Designing a minibinder against GroES

The target was the bacterial co-chaperonin GroES: MRIKPLGDRVVIKRLEAEEKTKSGIVLPGSAKEKPQEAEIVAVGPGGLVDGKEVRMEVKVGDKVLFSKYSGTEVKLDGEEYTILRQNDILAIVE

The starting design was a 90-residue minibinder: SEAERILDQIANTGEYLLERKNFKSFERMLERRARMLRRLGERDIARILERFGERLQRRLESGELSEEETEEVIREFRRVMERARRRLAQ

The predicted pose of the binder on its target:
């Protein structure tokens, strides 16, 4: 069963619980909302969306950051996915 | 407002990436978000962010950053984000 996003939407699957390669720096005052990592599993075609031409800048397999309060959660065959608009993707992790 | 939301996302995402020394992803995130702000008409705020990105790029061209230098970058980024928020509130 596959979700085919329309317009500028993408389908992601959350990536959690990895703490490897933690050479991060922690400074006082970092109590802000933490973004979550996810993998792109489907990408909409882009094109004309809300009167504007949208070029999709992500591809299937990209690791991305998103806000946990973004998008719509969908459960399909016991798997949880999130449907976002491209602008809700905060960053591509390289 | 949408611009305020974008700035909050930049701040949180940017710190996340800088803490992990993922400067390449940080620079690309900043470029993309600055373009979004320009589309909203927030050219001055976008310029503030672009200038920070340019300063960081120049620092990285000088070599790999030490832990202390990376902490300074994060503190500078926080100040830049505070300046951007003040500019938006005007």
């Amino acid at each position: 069963m596959r979700i085919k996003p329309l317009g500028d939407r993408v389908v992601i699957k959350r990536l959690e619980a990895e703490e490897k390669t933690k050479s991060g720096i922690v400074l006082p005052g970092s109590a802000k909302e933490k973004p979550q990592e996810a993998e792109i599993v489907a990408v909409g075609p882009g094109g004309l969306v809300d009167g504007k031409e949208v070029r999709m800048e992500v591809k299937v397999g990209d690791k991305v950051l998103f806000s946990k309060y973004s998008g719509t959660e969908v459960k399909l065959d016991g798997e949880e996915y999130t449907i976002l608009r491209q602008n809700d993707i905060l960053a591509i992790v390289e | 407002s949408e611009a305020e939301r974008i700035l909050d996302q930049i701040a949180n995402t940017g710190e996340y990436l800088l803490e992990r020394k993922n400067f390449k992803s940080f620079e690309r995130m900043l470029e993309r978000r600055a373009r979004m702000l320009r589309r909203l008409g927030e050219r001055d705020i976008a310029r503030i962010l672009e200038r920070f990105g340019e300063r960081l790029q120049r620092r990285l061209e000088s070599g790999e950053l030490s832990e202390e230098e990376t902490e300074e970058v994060i503190r500078e980024f926080r100040r830049v984000m505070e300046r951007a928020r003040r500019r938006l509130a005007q």

All structures and effects described here are predictions from a structural model, and none has been verified by measurement.

The first variant, E15→W with K21→G, was expected to be a weaker binder than the starting design. Binder E15 in helix 1 had only grazed target S30, and the loop residue K21 had grazed target I25. The variant could not be placed reliably on GroES, which those marginal contacts did not explain.

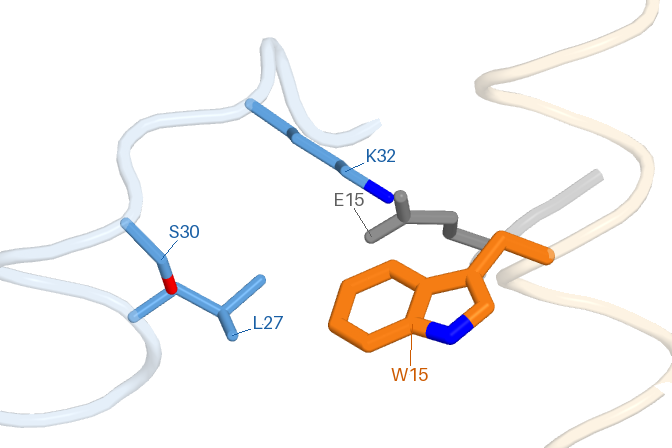
E15→W near target L27, S30 and K32, with the old side chain in gray, the new one in orange and the target's residues in blue. Only one of the repeated predictions is pictured each time, with dashes for its possible hydrogen bonds; the discussion ignores those that don't recur across predictions.

Combining E19→N, K24→R and E71→K gave a weaker predicted binder. Binder E19 had rested on target I25, with hydrogen bonds to its backbone and to target S30, while E71 in helix 4 had lain against target I25 and L27. Neither replacement held a contact. In helix 2, R24 preserved the salt bridge to target E94, so the other two mutations were the likelier cause.

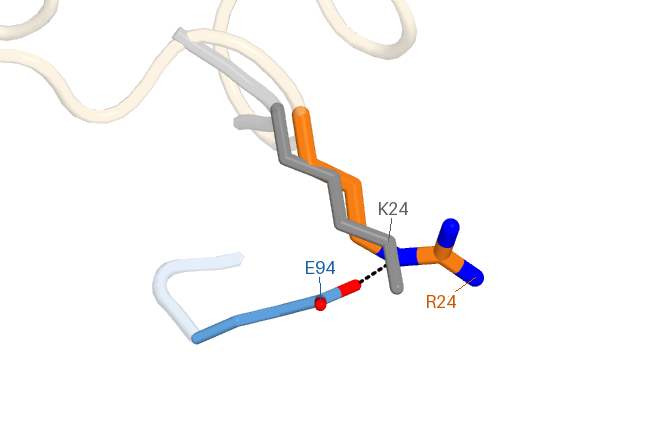
K24→R beside target E94.

With N12→D and I74→S, the design was expected to bind about as well as before. In a shifted pose, binder position 12 went from brushing target K32, E33 and P35 to resting on E33, while the small, polar S74 gave up isoleucine's contact with target L27. The starting design remained the current lead.

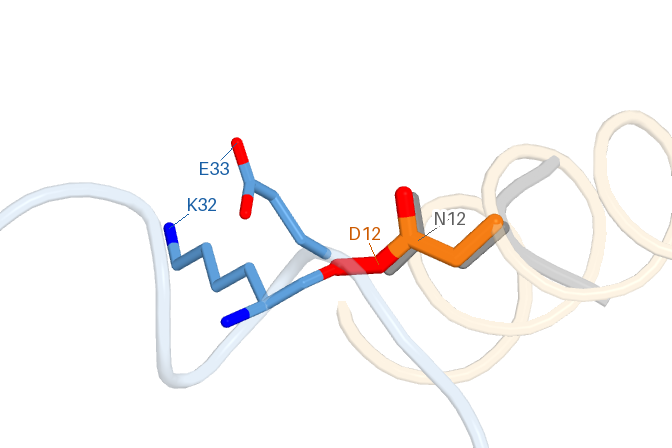
N12→D with target K32 and E33.

A variant carrying Y16→F, S25→P and R32→E was expected to be a much weaker binder, and its position on the target was uncertain. Binder Y16 had hydrogen-bonded to target E37, S25 to the backbone of target I92 and E94, and R32 had formed a salt bridge with target E57. Phenylalanine lacks the hydroxyl, proline disrupts helices, and glutamate would repel E57, so any of the three could have contributed.

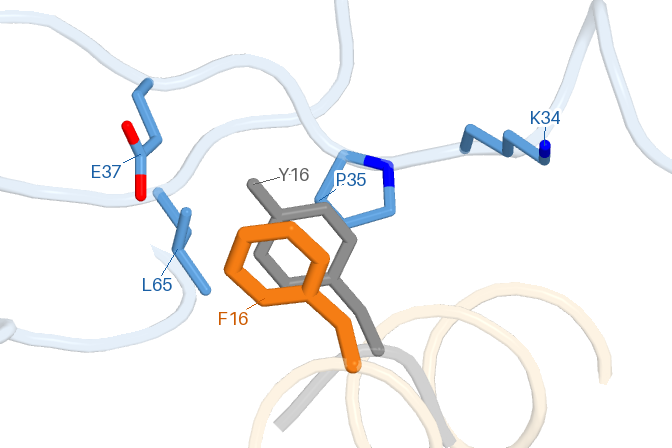
Y16→F among target K34, P35, E37 and L65.

R35→K and E71→D together lowered the expected binding strength. Binder R35 in helix 2 lost its salt bridge to target E57, and position 71 lost touch with target I25 and L27. Both mutations conserved charge but shortened the side chain, suggesting that charge alone was not enough.

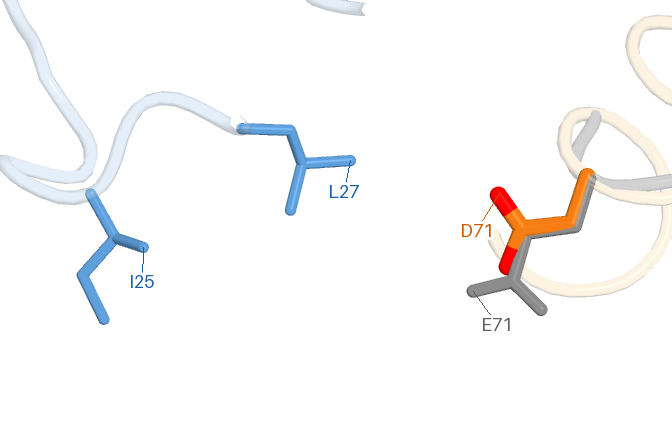
E71→D near target I25 and L27.

Pairing N12→D with E15→W produced what was expected to be a stronger binder. Binder D12 settled against target K32, a plausible partner for an acidic residue, whereas W15 found no consistent contact. Each mutation had appeared earlier in other company without a gain, so neither could be credited alone. Both were carried forward in the current lead.

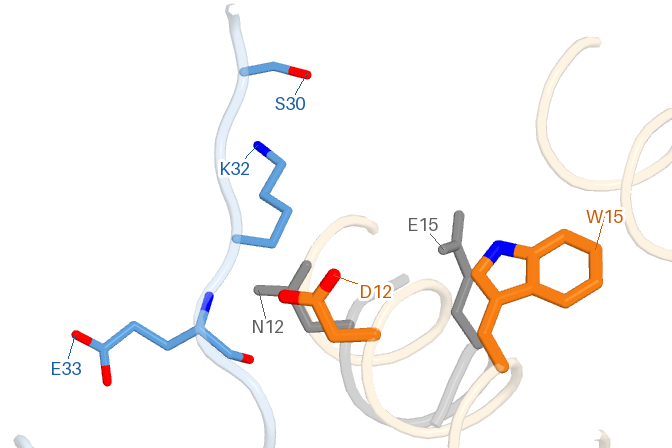
N12→D and E15→W with target S30, K32 and E33.

Next came D12→M, Y16→F and R39→F, expected to make a weaker binder than the current lead. The pose moved, and binder M12 lay against target E33 and P35 instead of K32. F16 stayed on target P35 and L65 but could not hydrogen-bond to E37, and F39 traded a faint contact with target N87 for one with K52. A new hydrogen bond from binder R32 to target N87 apparently did not compensate.

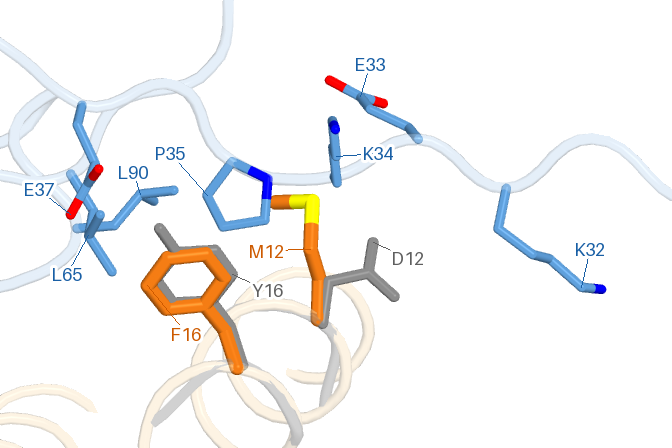
Y16→F and D12→M with target K32, E33, K34, P35, E37, L65 and L90.

Predicted binding fell sharply with Q9→M and N22→D, and no dependable pose emerged. Binder Q9 in helix 1 had leaned on target L90, and the loop residue N22 had skimmed target V93 and E94. An aspartate so near E94 may have been repelled, though its effect could not be separated from the methionine's.

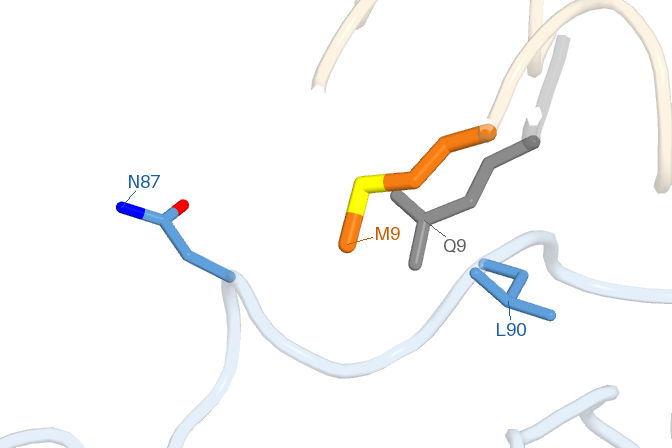
Q9→M near target N87 and L90.

The variant with Q9→K and R32→Q was expected to be a far weaker binder, again without a clear placement. Lysine brought a charge to the position facing the hydrophobic target L90, and neutral glutamine could not reproduce the salt bridge from binder R32 to target E57.

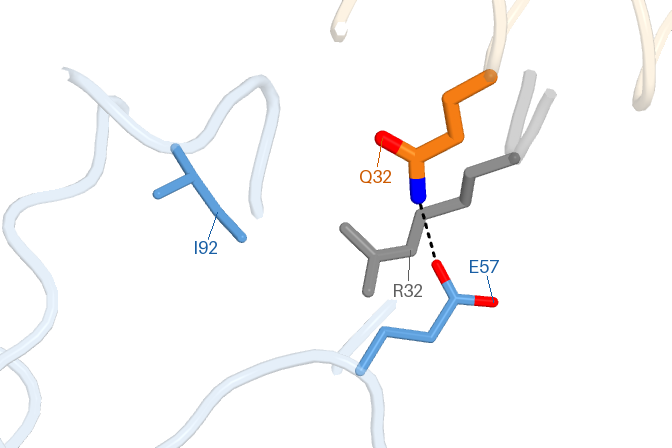
R32→Q with target E57 and I92.

D8→E plus N22→L yielded a weaker expected binder. Neither acid at binder position 8 engaged the target, and L22 only skimmed target V93, without asparagine's slight contact with E94. Elsewhere, binder D12 came away from target K32, which may have accounted for part of the decline.

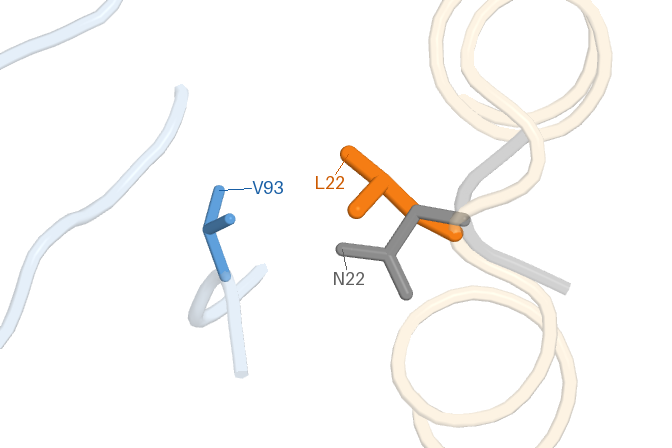
N22→L beside target V93, with the old binder laid onto the new pose.

Introducing Y16→H and R33→K was expected to weaken binding greatly. The variant had no trustworthy pose. Binder Y16 had covered target K34, P35 and L65, while R33 in helix 2 had lain along target L90 and hydrogen-bonded to the backbone of I89. A smaller ring and the loss of arginine's guanidinium group could each have loosened the fit.

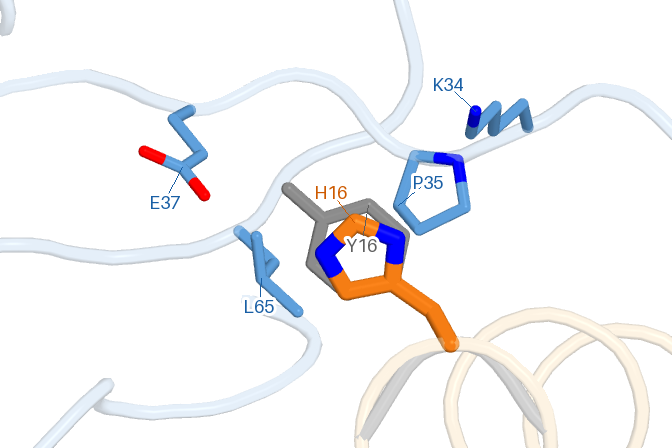
Y16→H with target K34, P35, E37 and L65, the variant laid onto the earlier design's pose.

For T13→W with R32→H, the prediction was a much weaker binder, with its placement unresolved. Binder T13 had sat against target L90, where there may have been too little room for tryptophan. Histidine, short and mostly neutral, was a poor stand-in for the arginine that paired with target E57.

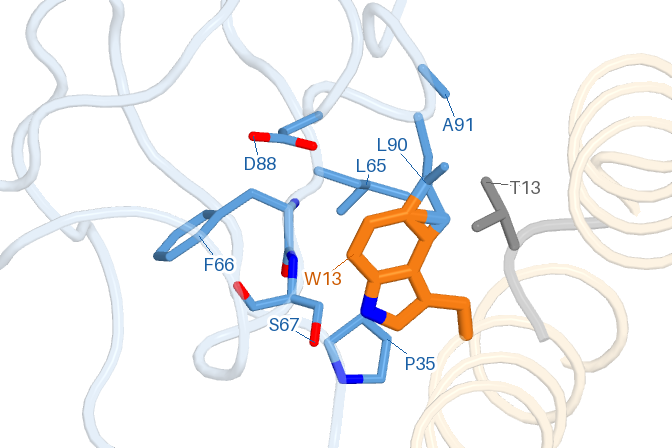
T13→W among target P35, L65, F66, S67, D88, L90 and A91.

Y16→L, N22→Y and S25→A were together expected to give a far weaker binder. No reliable complex was modelled. The mutations removed the hydroxyls with which binder Y16 reached target E37 and S25 reached the backbone of target I92 and E94, and they put a bulky ring at a loop position near target V93.

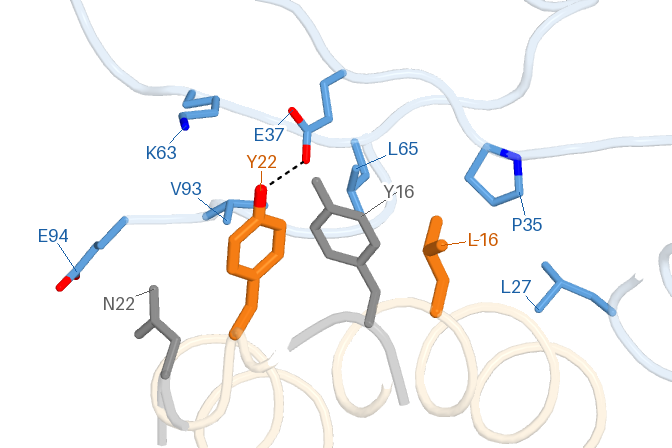
Y16→L and N22→Y with target L27, P35, E37, K63, L65, V93 and E94.

The double mutation T13→M and L17→M brought a large drop in expected binding and left the pose in doubt. These binder positions, a turn apart on helix 1, had touched target L90 and L65 respectively. Methionine is hydrophobic enough for such partners, so its length and unbranched shape were the more plausible problem.

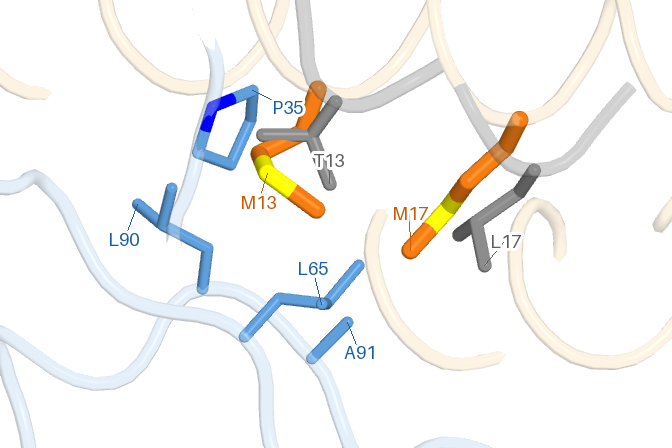
T13→M and L17→M with target P35, L65, L90 and A91.

With D8→E, K21→G and N22→R, the design was expected to be a stronger binder. Where binder N22 had only skimmed the surface, R22 formed a salt bridge with target E18, lay against V93 and hydrogen-bonded to the backbone of E94, despite the nearby positive charge of target K63. Binder E8 and G21 lightly touched target K32 and T21, respectively. Binder D12 also gained contact with target E33, and binder E19 gained a salt bridge to target K20 and a backbone hydrogen bond to target T21. The arginine looked the likeliest contributor, though it was not tested alone. All three mutations entered the current lead.

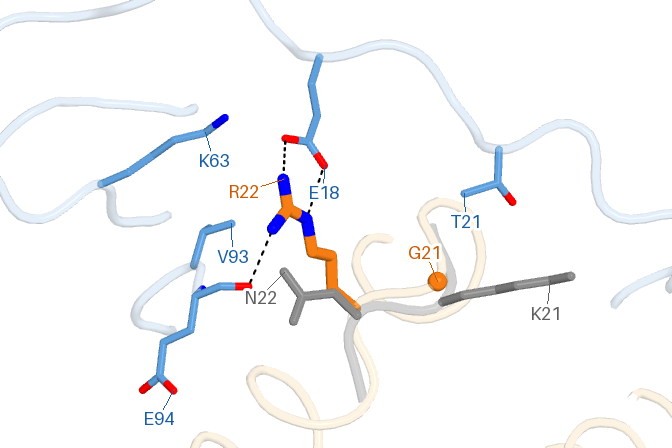
N22→R and K21→G with target E18, T21, K63, V93 and E94, the old binder laid onto the new pose.

Making R22→I and M36→V left a much weaker predicted binder. Binder I22 could form neither of arginine's polar links and merely grazed target V93, while the shorter V36 in helix 2 hardly reached target N87, on which methionine had rested. Binder E19 also lost its bonds to target K20 and T21, and binder Y16 left target K34. This was consistent with R22 helping to organize the surrounding interface.

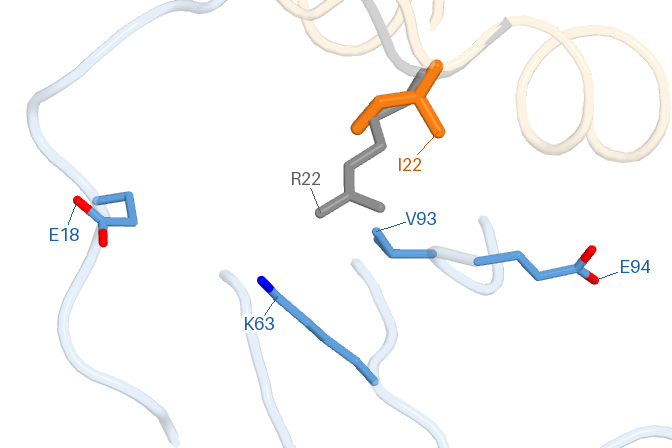
R22→I with target E18, K63, V93 and E94.

A weaker binder was expected from Y16→H with M36→W. Binder H16 kept the hydrogen bond to target E37 and stayed on P35 and L65, but no longer reached K34. W36 touched target N87, as methionine had. Binder E19 and R20 changed partners, costing E19 its salt bridge to target K20. The hydrogen bond at position 16 was therefore not enough to sustain this variant.

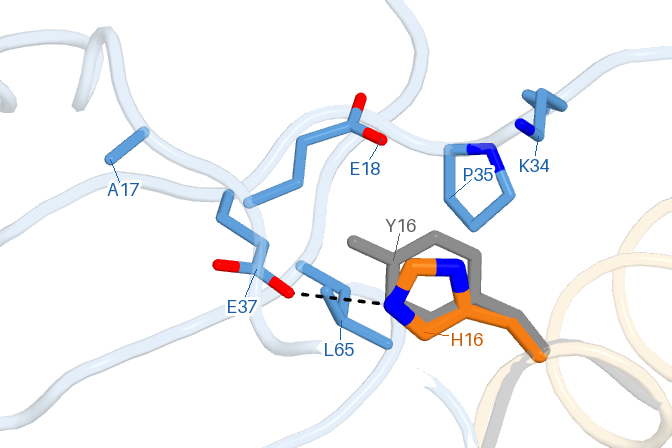
Y16→H with target A17, E18, K34, P35, E37 and L65.

The variant with K24→R and I74→S was expected to be a stronger binder, and both mutations were kept. Binder R24 had no lasting contact where lysine had brushed target E94, and S74 stayed on target P28 while losing L27. These contacts did not explain the gain, and neither mutation had been part of an improvement on the starting design when first tried.

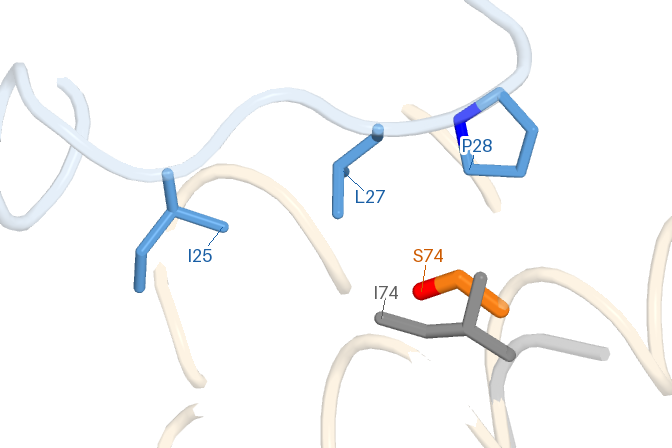
I74→S with target I25, L27 and P28.

That variant was the best overall and was expected to be a far stronger binder than the starting design, with a confidently modelled interface. It carried D8→E, N12→D, E15→W, K21→G, N22→R, K24→R and I74→S.

Its sequence was: SEAERILEQIADTGWYLLERGRFRSFERMLERRARMLRRLGERDIARILERFGERLQRRLESGELSEEETEEVSREFRRVMERARRRLAQ

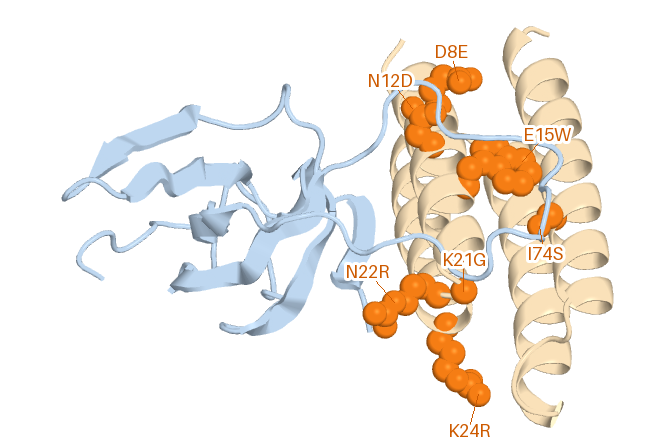
The whole final complex, with the target in pale blue, the binder in pale orange and side chains that differ from the start as orange spheres.

The predictions favored a binder whose helix 1 fitted the target's hydrophobic side chains closely, with Q9 on target L90, L17 on L65, and Y16 spanning K34, P35 and L65 while hydrogen-bonding to E37. Along the target's loop, the final model placed binder D12 against residues 31 to 33, the broad ring of W15 across residues 27 to 30, and the acidic E19 against target K20. Helix 4 added contacts with target I25 and P28.

In the binder's loop and helix 2, the predictions favored arginines facing the target's acids: R22 with E18, R28 with E94, and R32 and R35 with E57. They also favored hydrogen-bond donors for the target's backbone, namely binder R22, the small S25 and R33, along with methionines at binder positions 29 and 36 against target A91 and N87.

The changes to avoid, by these predictions, were replacing binder Q9, Y16 or R32, enlarging T13, and putting an acidic or hydrophobic residue at position 22. Even conservative swaps at binder positions 17, 33, 35 and 71 appeared only in weaker predicted binders. Because every variant combined mutations, these preferences were inferred from patterns, and several mutations fared differently as their companions changed.